# Nanobody design against an I42 family protease inhibitor

The site on this I42 family protein from Rosenbergiella is made mostly of strands. A binder has to satisfy their exposed backbone groups while covering a surface that mixes nonpolar side chains with charges.

Target: MNRYTMIIAGIAMLLSLPALATDQKQRLEGVEGQLVQLVVASHPTTGYQWMIKQLPKQLIFISADHQHPENCPKGAVGCPTQQTFTFIAQQKGSADLQLIYGRSFDKASWKVETVAVTIK

Starting nanobody: DVQLVESGGGLVQPGGSLRLSCAASGDISSYFSMGWYRQAPGKQRELVATISSGGSTNYADSVKGRFTISRDNAKNTVYLQMNSLRPEDTAVYYCNADVPLRPGMRVLYWGQGTLVTVSS

A model of the two together, with the target as the first chain:
Amino acid sequence: MNRYTMIIAGIAMLLSLPALATDQKQRLEGVEGQLVQLVVASHPTTGYQWMIKQLPKQLIFISADHQHPENCPKGAVGCPTQQTFTFIAQQKGSADLQLIYGRSFDKASWKVETVAVTIK
Amino acid sequence: DVQLVESGGGLVQPGGSLRLSCAASGDISSYFSMGWYRQAPGKQRELVATISSGGSTNYADSVKGRFTISRDNAKNTVYLQMNSLRPEDTAVYYCNADVPLRPGMRVLYWGQGTLVTVSS
Repeated sequence: MNRYTMIIAGIAMLLSLPALATDQKQRLEGVEGQLVQLVVASHPTTGYQWMIKQLPKQLIFISADHQHPENCPKGAVGCPTQQTFTFIAQQKGSADLQLIYGRSFDKASWKVETVAVTIK
Repeated sequence: DVQLVESGGGLVQPGGSLRLSCAASGDISSYFSMGWYRQAPGKQRELVATISSGGSTNYADSVKGRFTISRDNAKNTVYLQMNSLRPEDTAVYYCNADVPLRPGMRVLYWGQGTLVTVSS
């Protein structure tokens, strides 16, 4: 069964090939004892940034860093910044990492994002 | 499931050659890039080489002309051919993969490393 990229939502009702999307959610996977890094795009000139809401016990937080992407043209305004969260996978198991994207002083802007985590 | 397993490290004389392999459990054609980093005792981990999904390569200045990164999508493996090895190339070599999680989120996965020792 080959994987497809499907753009057309309205046509897919027919078949023994349910043109169902990819078969499963992506997970943040890691190996016990090793680093795991999550890289997320942000727009800090608007005050928006990623924050950790809930860190599962399987992860130890090391750092959160901001970097400009290497491909941002010099002099450009509005390039998204990358935030890199670095963790150590300290314990096997599955859990959720919860993040917030928003302005830190404006709770009305907050959007919770959940990332499934599996440490082997 | 994204697991990276390095192999091919060992002891080699100056001027010698080694080929490192990094076998991925996932479909590397779907990754943004894969690469090799190294860490010598007492030093920070540094970039050695990367290869994008489109085949674009990038090398640290210290290895240009001596090292070649390549990929075999059918085997889900990335290689680092290291020629004209010098004692300063002695390090643990780590495979790395930059894998999409969802729009705006990526995960950097790391292997456990393979030791390369260049000594007479």

All structures and outcomes here are model predictions, and none comes from an experiment. Numbering runs sequentially along each chain, without an antibody scheme.

The starting binder lays CDR3 along the target strand from Q37 to A41, while its N-terminus lies near target E29 and K120.

Variant 1. Looking at F32->L and M34->V, the predicted binding verdict is strongly favorable. Neither CDR1 position holds a steady target contact before or after. Elsewhere, binder V2 gains a backbone hydrogen bond to target Q34, and binder Y109 settles against target V36. The smaller side chains may act indirectly by adjusting how the nanobody sits. Both mutations carry forward as the running best.

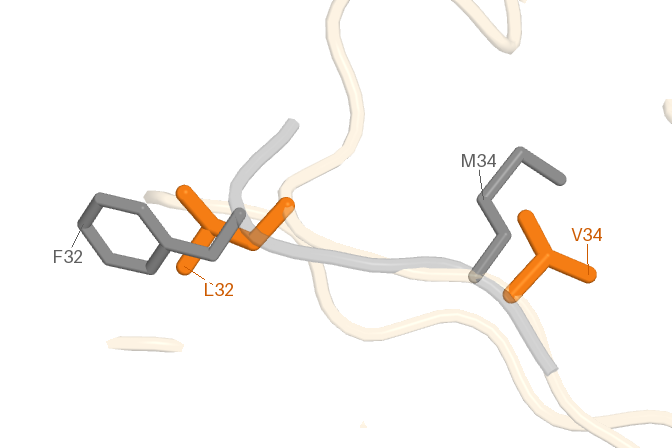
F32->L and M34->V, with no target residue near enough to draw; close-ups show old side chains in gray, new ones in orange and target residues in blue. The close-ups each come from a single predicted structure, whose polar contacts are dashed; some don't hold up in repeat predictions, and the text doesn't count them.

Variant 2. S33->A in CDR1 with S56->T in CDR2 weakens predicted affinity. Neither position steadily touches the target in either form. Binder D1 gains a salt bridge to target K120, but binder V2 moves its hydrogen bond from target Q34 back to E29, and binder Y109 leaves target V36. Undoing those earlier gains may explain the decline, and the running best stays.

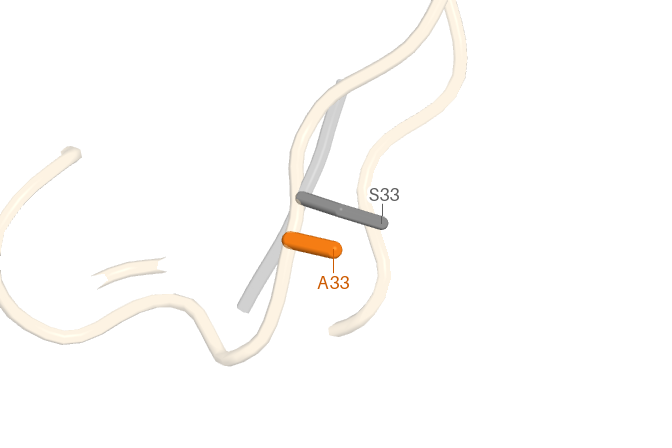
S33->A, with no target residue within drawing range.

Variant 3. It would seem that R102->I with L108->D leaves predicted affinity far lower. The variant has no reliable pose. In the running best, R102 forms a salt bridge with target E113 and a hydrogen bond to the T114 backbone, neither of which an isoleucine side chain can make. L108 pairs its backbone with target Q37 and rests against Q37 and V39, where aspartate would probably be costly to bury.

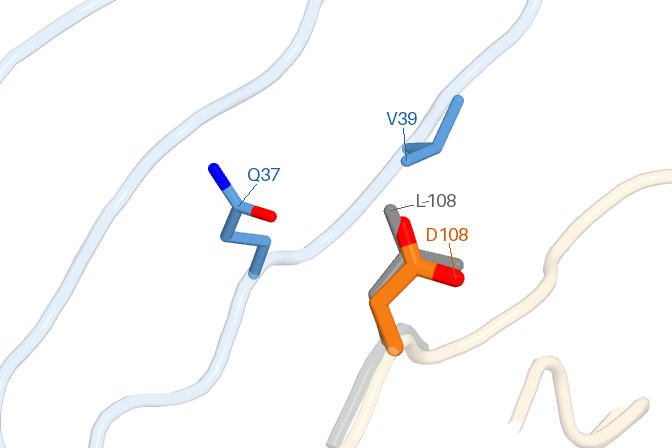
L108->D overlaid on the earlier pose, beside target Q37 and V39.

Variant 4. When L108->T and Y109->L are introduced, the modelled complex is much weaker and its arrangement uncertain. Threonine offers less nonpolar surface to target Q37 and V39. Y109 lies against target E29 and V36 and hydrogen bonds to the E29 backbone, and leucine may be a poor substitute for its broad ring.

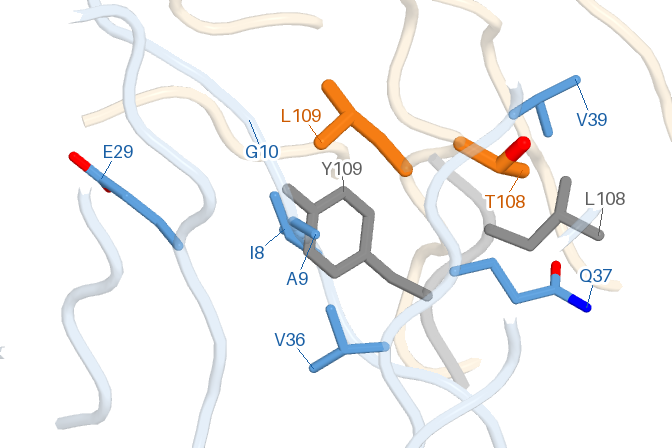
L108->T and Y109->L, with target residues including E29, V36, Q37 and V39.

Variant 5. For G104->F with Y109->L, the predicted call is sharply reduced binding. No dependable placement emerges. G104 forms a backbone hydrogen bond with target A41, and phenylalanine may not tolerate the conformation that glycine adopts there. The ring at 109 is also missing again, so the glycine's own importance is unsettled.

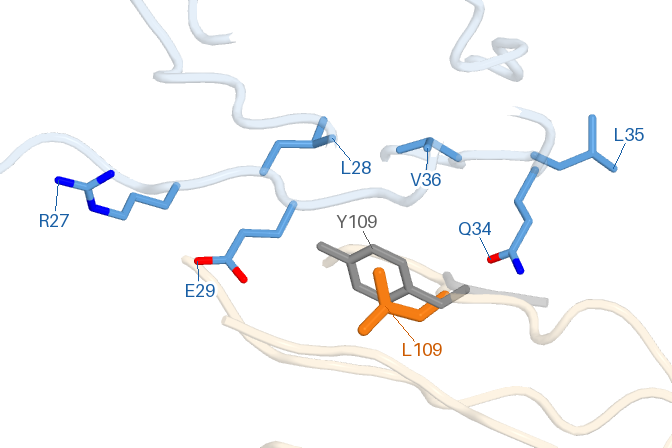
Y109->L among target R27 to E29 and Q34 to V36.

Variant 6. One would expect the L101->Q, Y109->N variant to bind far more weakly than the running best. The model cannot place it with confidence. L101 normally nestles against target Q26, R27 and V115. Putting amides at both positions probably gives up nonpolar burial at both.

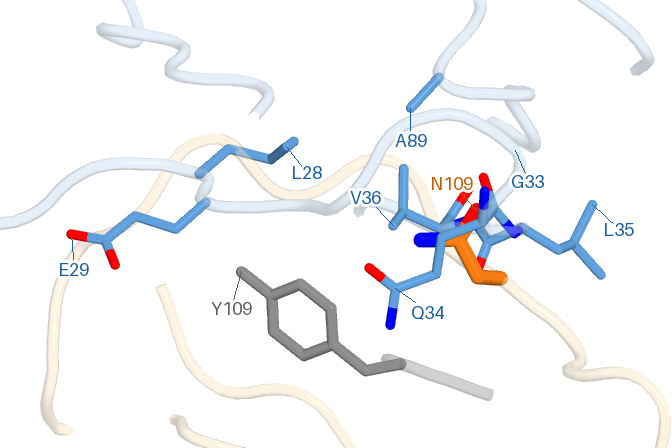
Y109->N overlaid on the earlier pose, near target E29, Q34 and V36.

Variant 7. Looking at P100->A and V107->Y, the computed verdict on binding is strongly unfavorable. There is no trustworthy pose to inspect. P100 only grazes target Q26, though its rigidity may shape CDR3. V107 sits against target L28, where tyrosine may be too bulky.

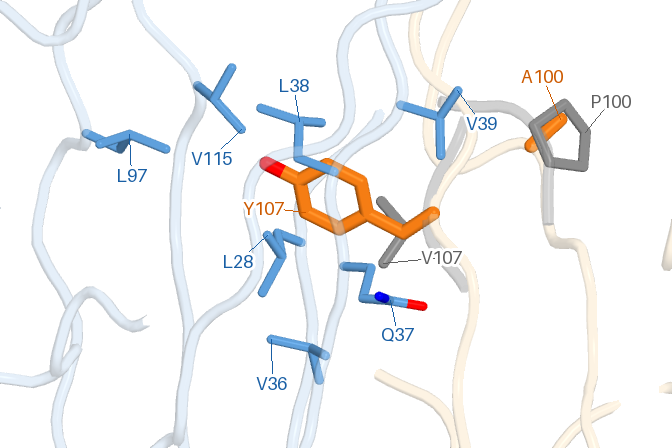
V107->Y and P100->A overlaid on the earlier pose, near target L28, L38 and V115.

Variant 8. L101->Q with Y109->D greatly weakens predicted affinity. The binder's position is again unresolved. Glutamine makes the contact with target V115 more polar, while aspartate removes a ring and would bring negative charge close to target E29. Either could contribute.

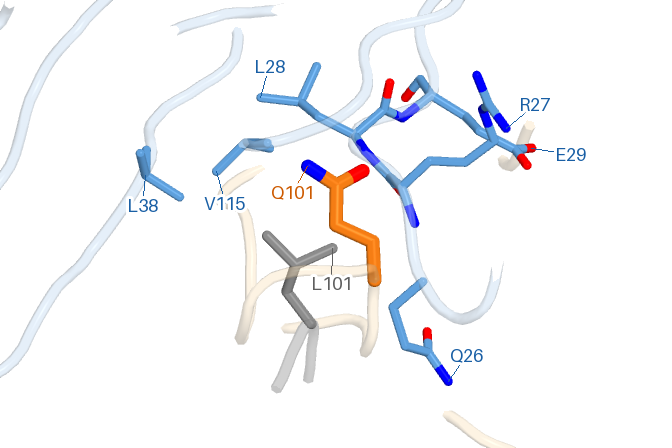
L101->Q overlaid on the earlier pose, beside target Q26, R27 and V115.

Variant 9. It would seem that P100->L with Y109->F leaves computed affinity much lower. No convincing pose results. Phenylalanine keeps the ring that covers target E29 and V36 but lacks the hydroxyl, and leucine removes proline's constraint on the loop. The tyrosine hydroxyl may matter, but this pair cannot establish that.

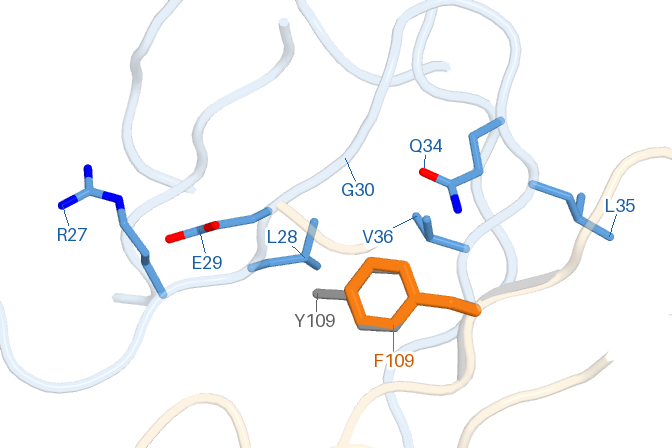
Y109->F overlaid on the earlier pose, near target E29, G30 and V36.

Variant 10. When L101->Y and L108->Y are introduced, the predicted complex is far weaker. Both tyrosines keep the leucines' contacts, and Y101 adds a hydrogen bond to the target Q26 backbone. The losses are at the binder's N-terminus: D1 and V2 give up backbone hydrogen bonds to target E29 and Q34, and Q3 leaves target V31. The larger rings may shift the whole binder, although the local contacts do not explain the drop.

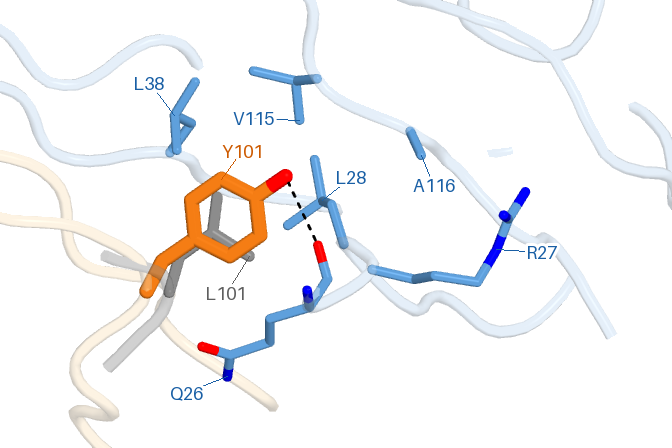
L101->Y beside target Q26, R27 and V115.

Variant 11. For L101->V with V107->S, the predicted call is greatly reduced binding. V101 reaches target Q26 but no longer R27 or V115, and S107 merely brushes target L28, Q37 and L38. Binder M105 gains contact with target L38, but binder Y109 loses target V36 and binder V2 trades target Q34 for E29. The smaller side chains probably leave the nonpolar patch underfilled.

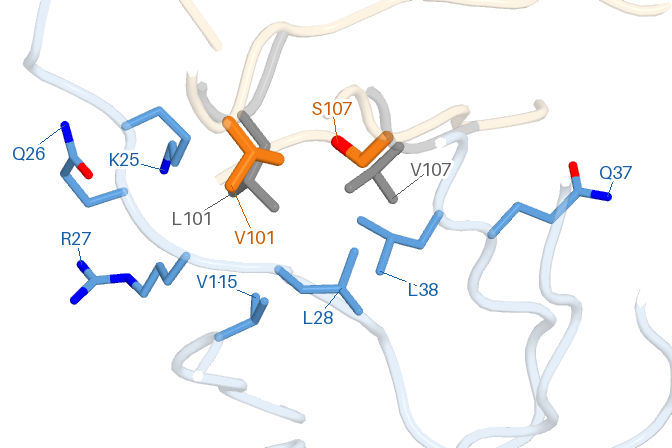
L101->V and V107->S, with target Q26, R27, L28 and V115.

Variant 12. One would expect the L32->N, S56->T variant to bind more tightly than the running best. Neither position has a steady target contact before or after, yet framework W110 gains backbone hydrogen bonds with target Q34 and L35. This suggests an indirect extension of the strand pairing. S56->T also appears in variant 2, so it does not guarantee a gain, and neither mutation is isolated. Both carry forward into the new running best.

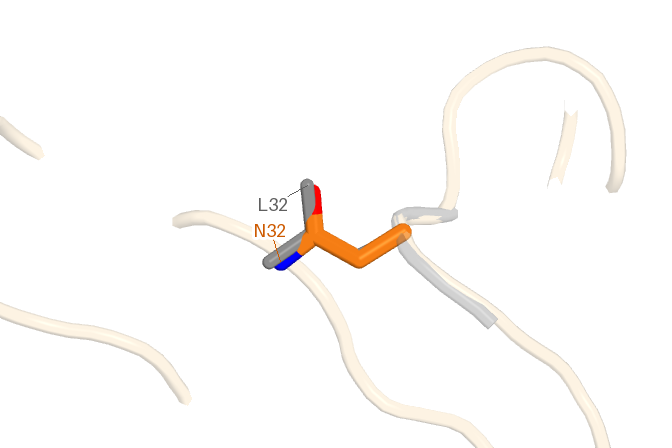
L32->N, with no target residue close enough to show.

Variant 13. Looking at R102->K and V107->F, the predicted binding verdict is heavily unfavorable. Lysine keeps the salt bridge with target E113 but loses arginine's hydrogen bond to the T114 backbone. F107 touches target L38 and V115 as well as L28, and binder M105 also reaches L38, yet binder W110 loses its bond to target Q34. The added bulk may disturb the strand pairing, or the lost arginine bond may outweigh the extra contact.

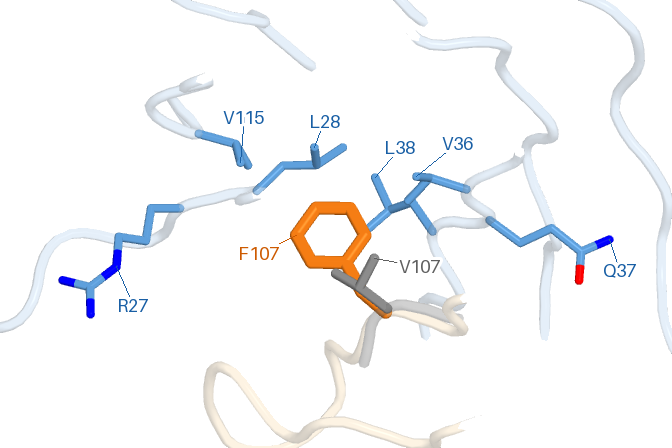
V107->F among target L28, L38 and V115.

Variant 14. R106->K with Y109->H weakens computed affinity substantially. Lysine retains the backbone pairing and side-chain contact with target V39 but drops the hydrogen bond to target Q82. Histidine only skims target E29, losing tyrosine's hydrogen bond and its contact with V36. Binder V2 and W110 both let go of target Q34, and binder D1 no longer rests against target K120, so the loosening appears to spread into the framework.

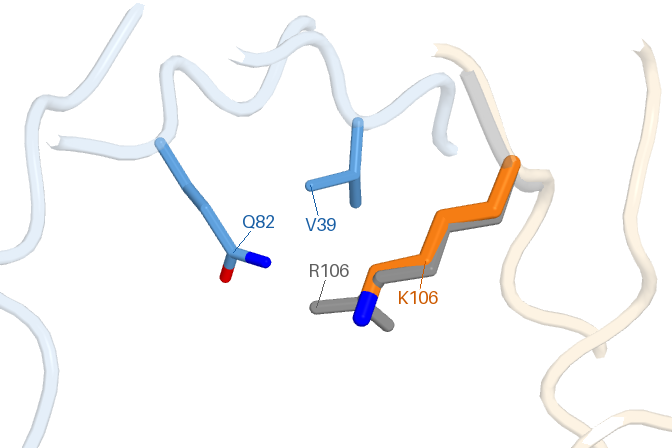
R106->K beside target V39 and Q82.

Variant 15. It would seem that L101->F with Y109->G leaves predicted affinity far lower. The model finds no settled pose. Phenylalanine may crowd leucine's place by target Q26, R27 and V115, while glycine leaves nothing to cover target E29 and V36.

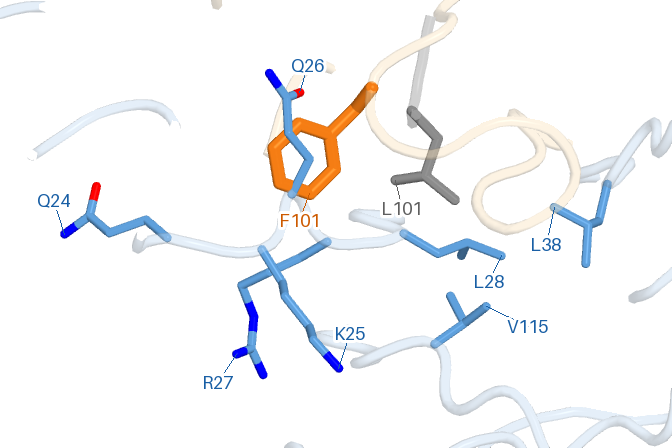
L101->F overlaid on the earlier pose, near target Q26, R27 and V115.

Variant 16. When L101->A and R106->L are introduced, the modelled complex is much weaker, with no reliable geometry. Alanine is probably too short to span target Q26, R27 and V115. Leucine could still lie against target V39, but its side chain cannot hydrogen bond to Q82.

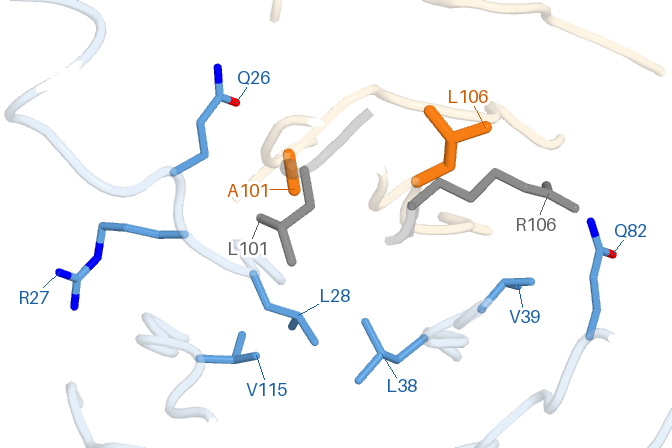
R106->L and L101->A overlaid on the earlier pose, with target Q26, V39, Q82 and V115.

The overall best is variant 12, which differs from the start by F32->N, M34->V and S56->T. It has a confidently modelled interface and is predicted to bind far better than the start.

Final nanobody: DVQLVESGGGLVQPGGSLRLSCAASGDISSYNSVGWYRQAPGKQRELVATISSGGTTNYADSVKGRFTISRDNAKNTVYLQMNSLRPEDTAVYYCNADVPLRPGMRVLYWGQGTLVTVSS

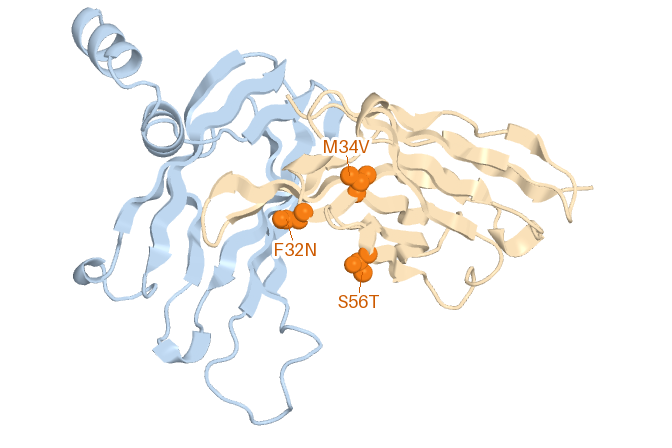
The final complex, with the target pale blue, the binder pale orange and side chains changed from the start as orange spheres.

The predictions favor a binder that pairs its backbone along the target's strand, with binder G104, R106, L108 and W110 meeting target A41, V39, Q37 and L35 respectively. They favor moderate-sized nonpolar side chains alongside: L101 against target V115, M105 against V40 and W50, V107 against L28, and L108 against V39. Arginine suits 102, where it engages target E113 and T114, and 106, where it reaches target Q82. Tyrosine suits 109, covering target E29 and V36.

Every tested pair of CDR3 mutations sharply lowers predicted binding, whether it adds bulk, trims side chains, changes polarity or is conservative. Because the mutations come in pairs, the individual preferences remain inferences. On this evidence, the predictions favor leaving CDR3 intact, avoiding changes that cost the framework its bonds to target Q34, and exploring CDR1 and CDR2 positions outside the direct interface.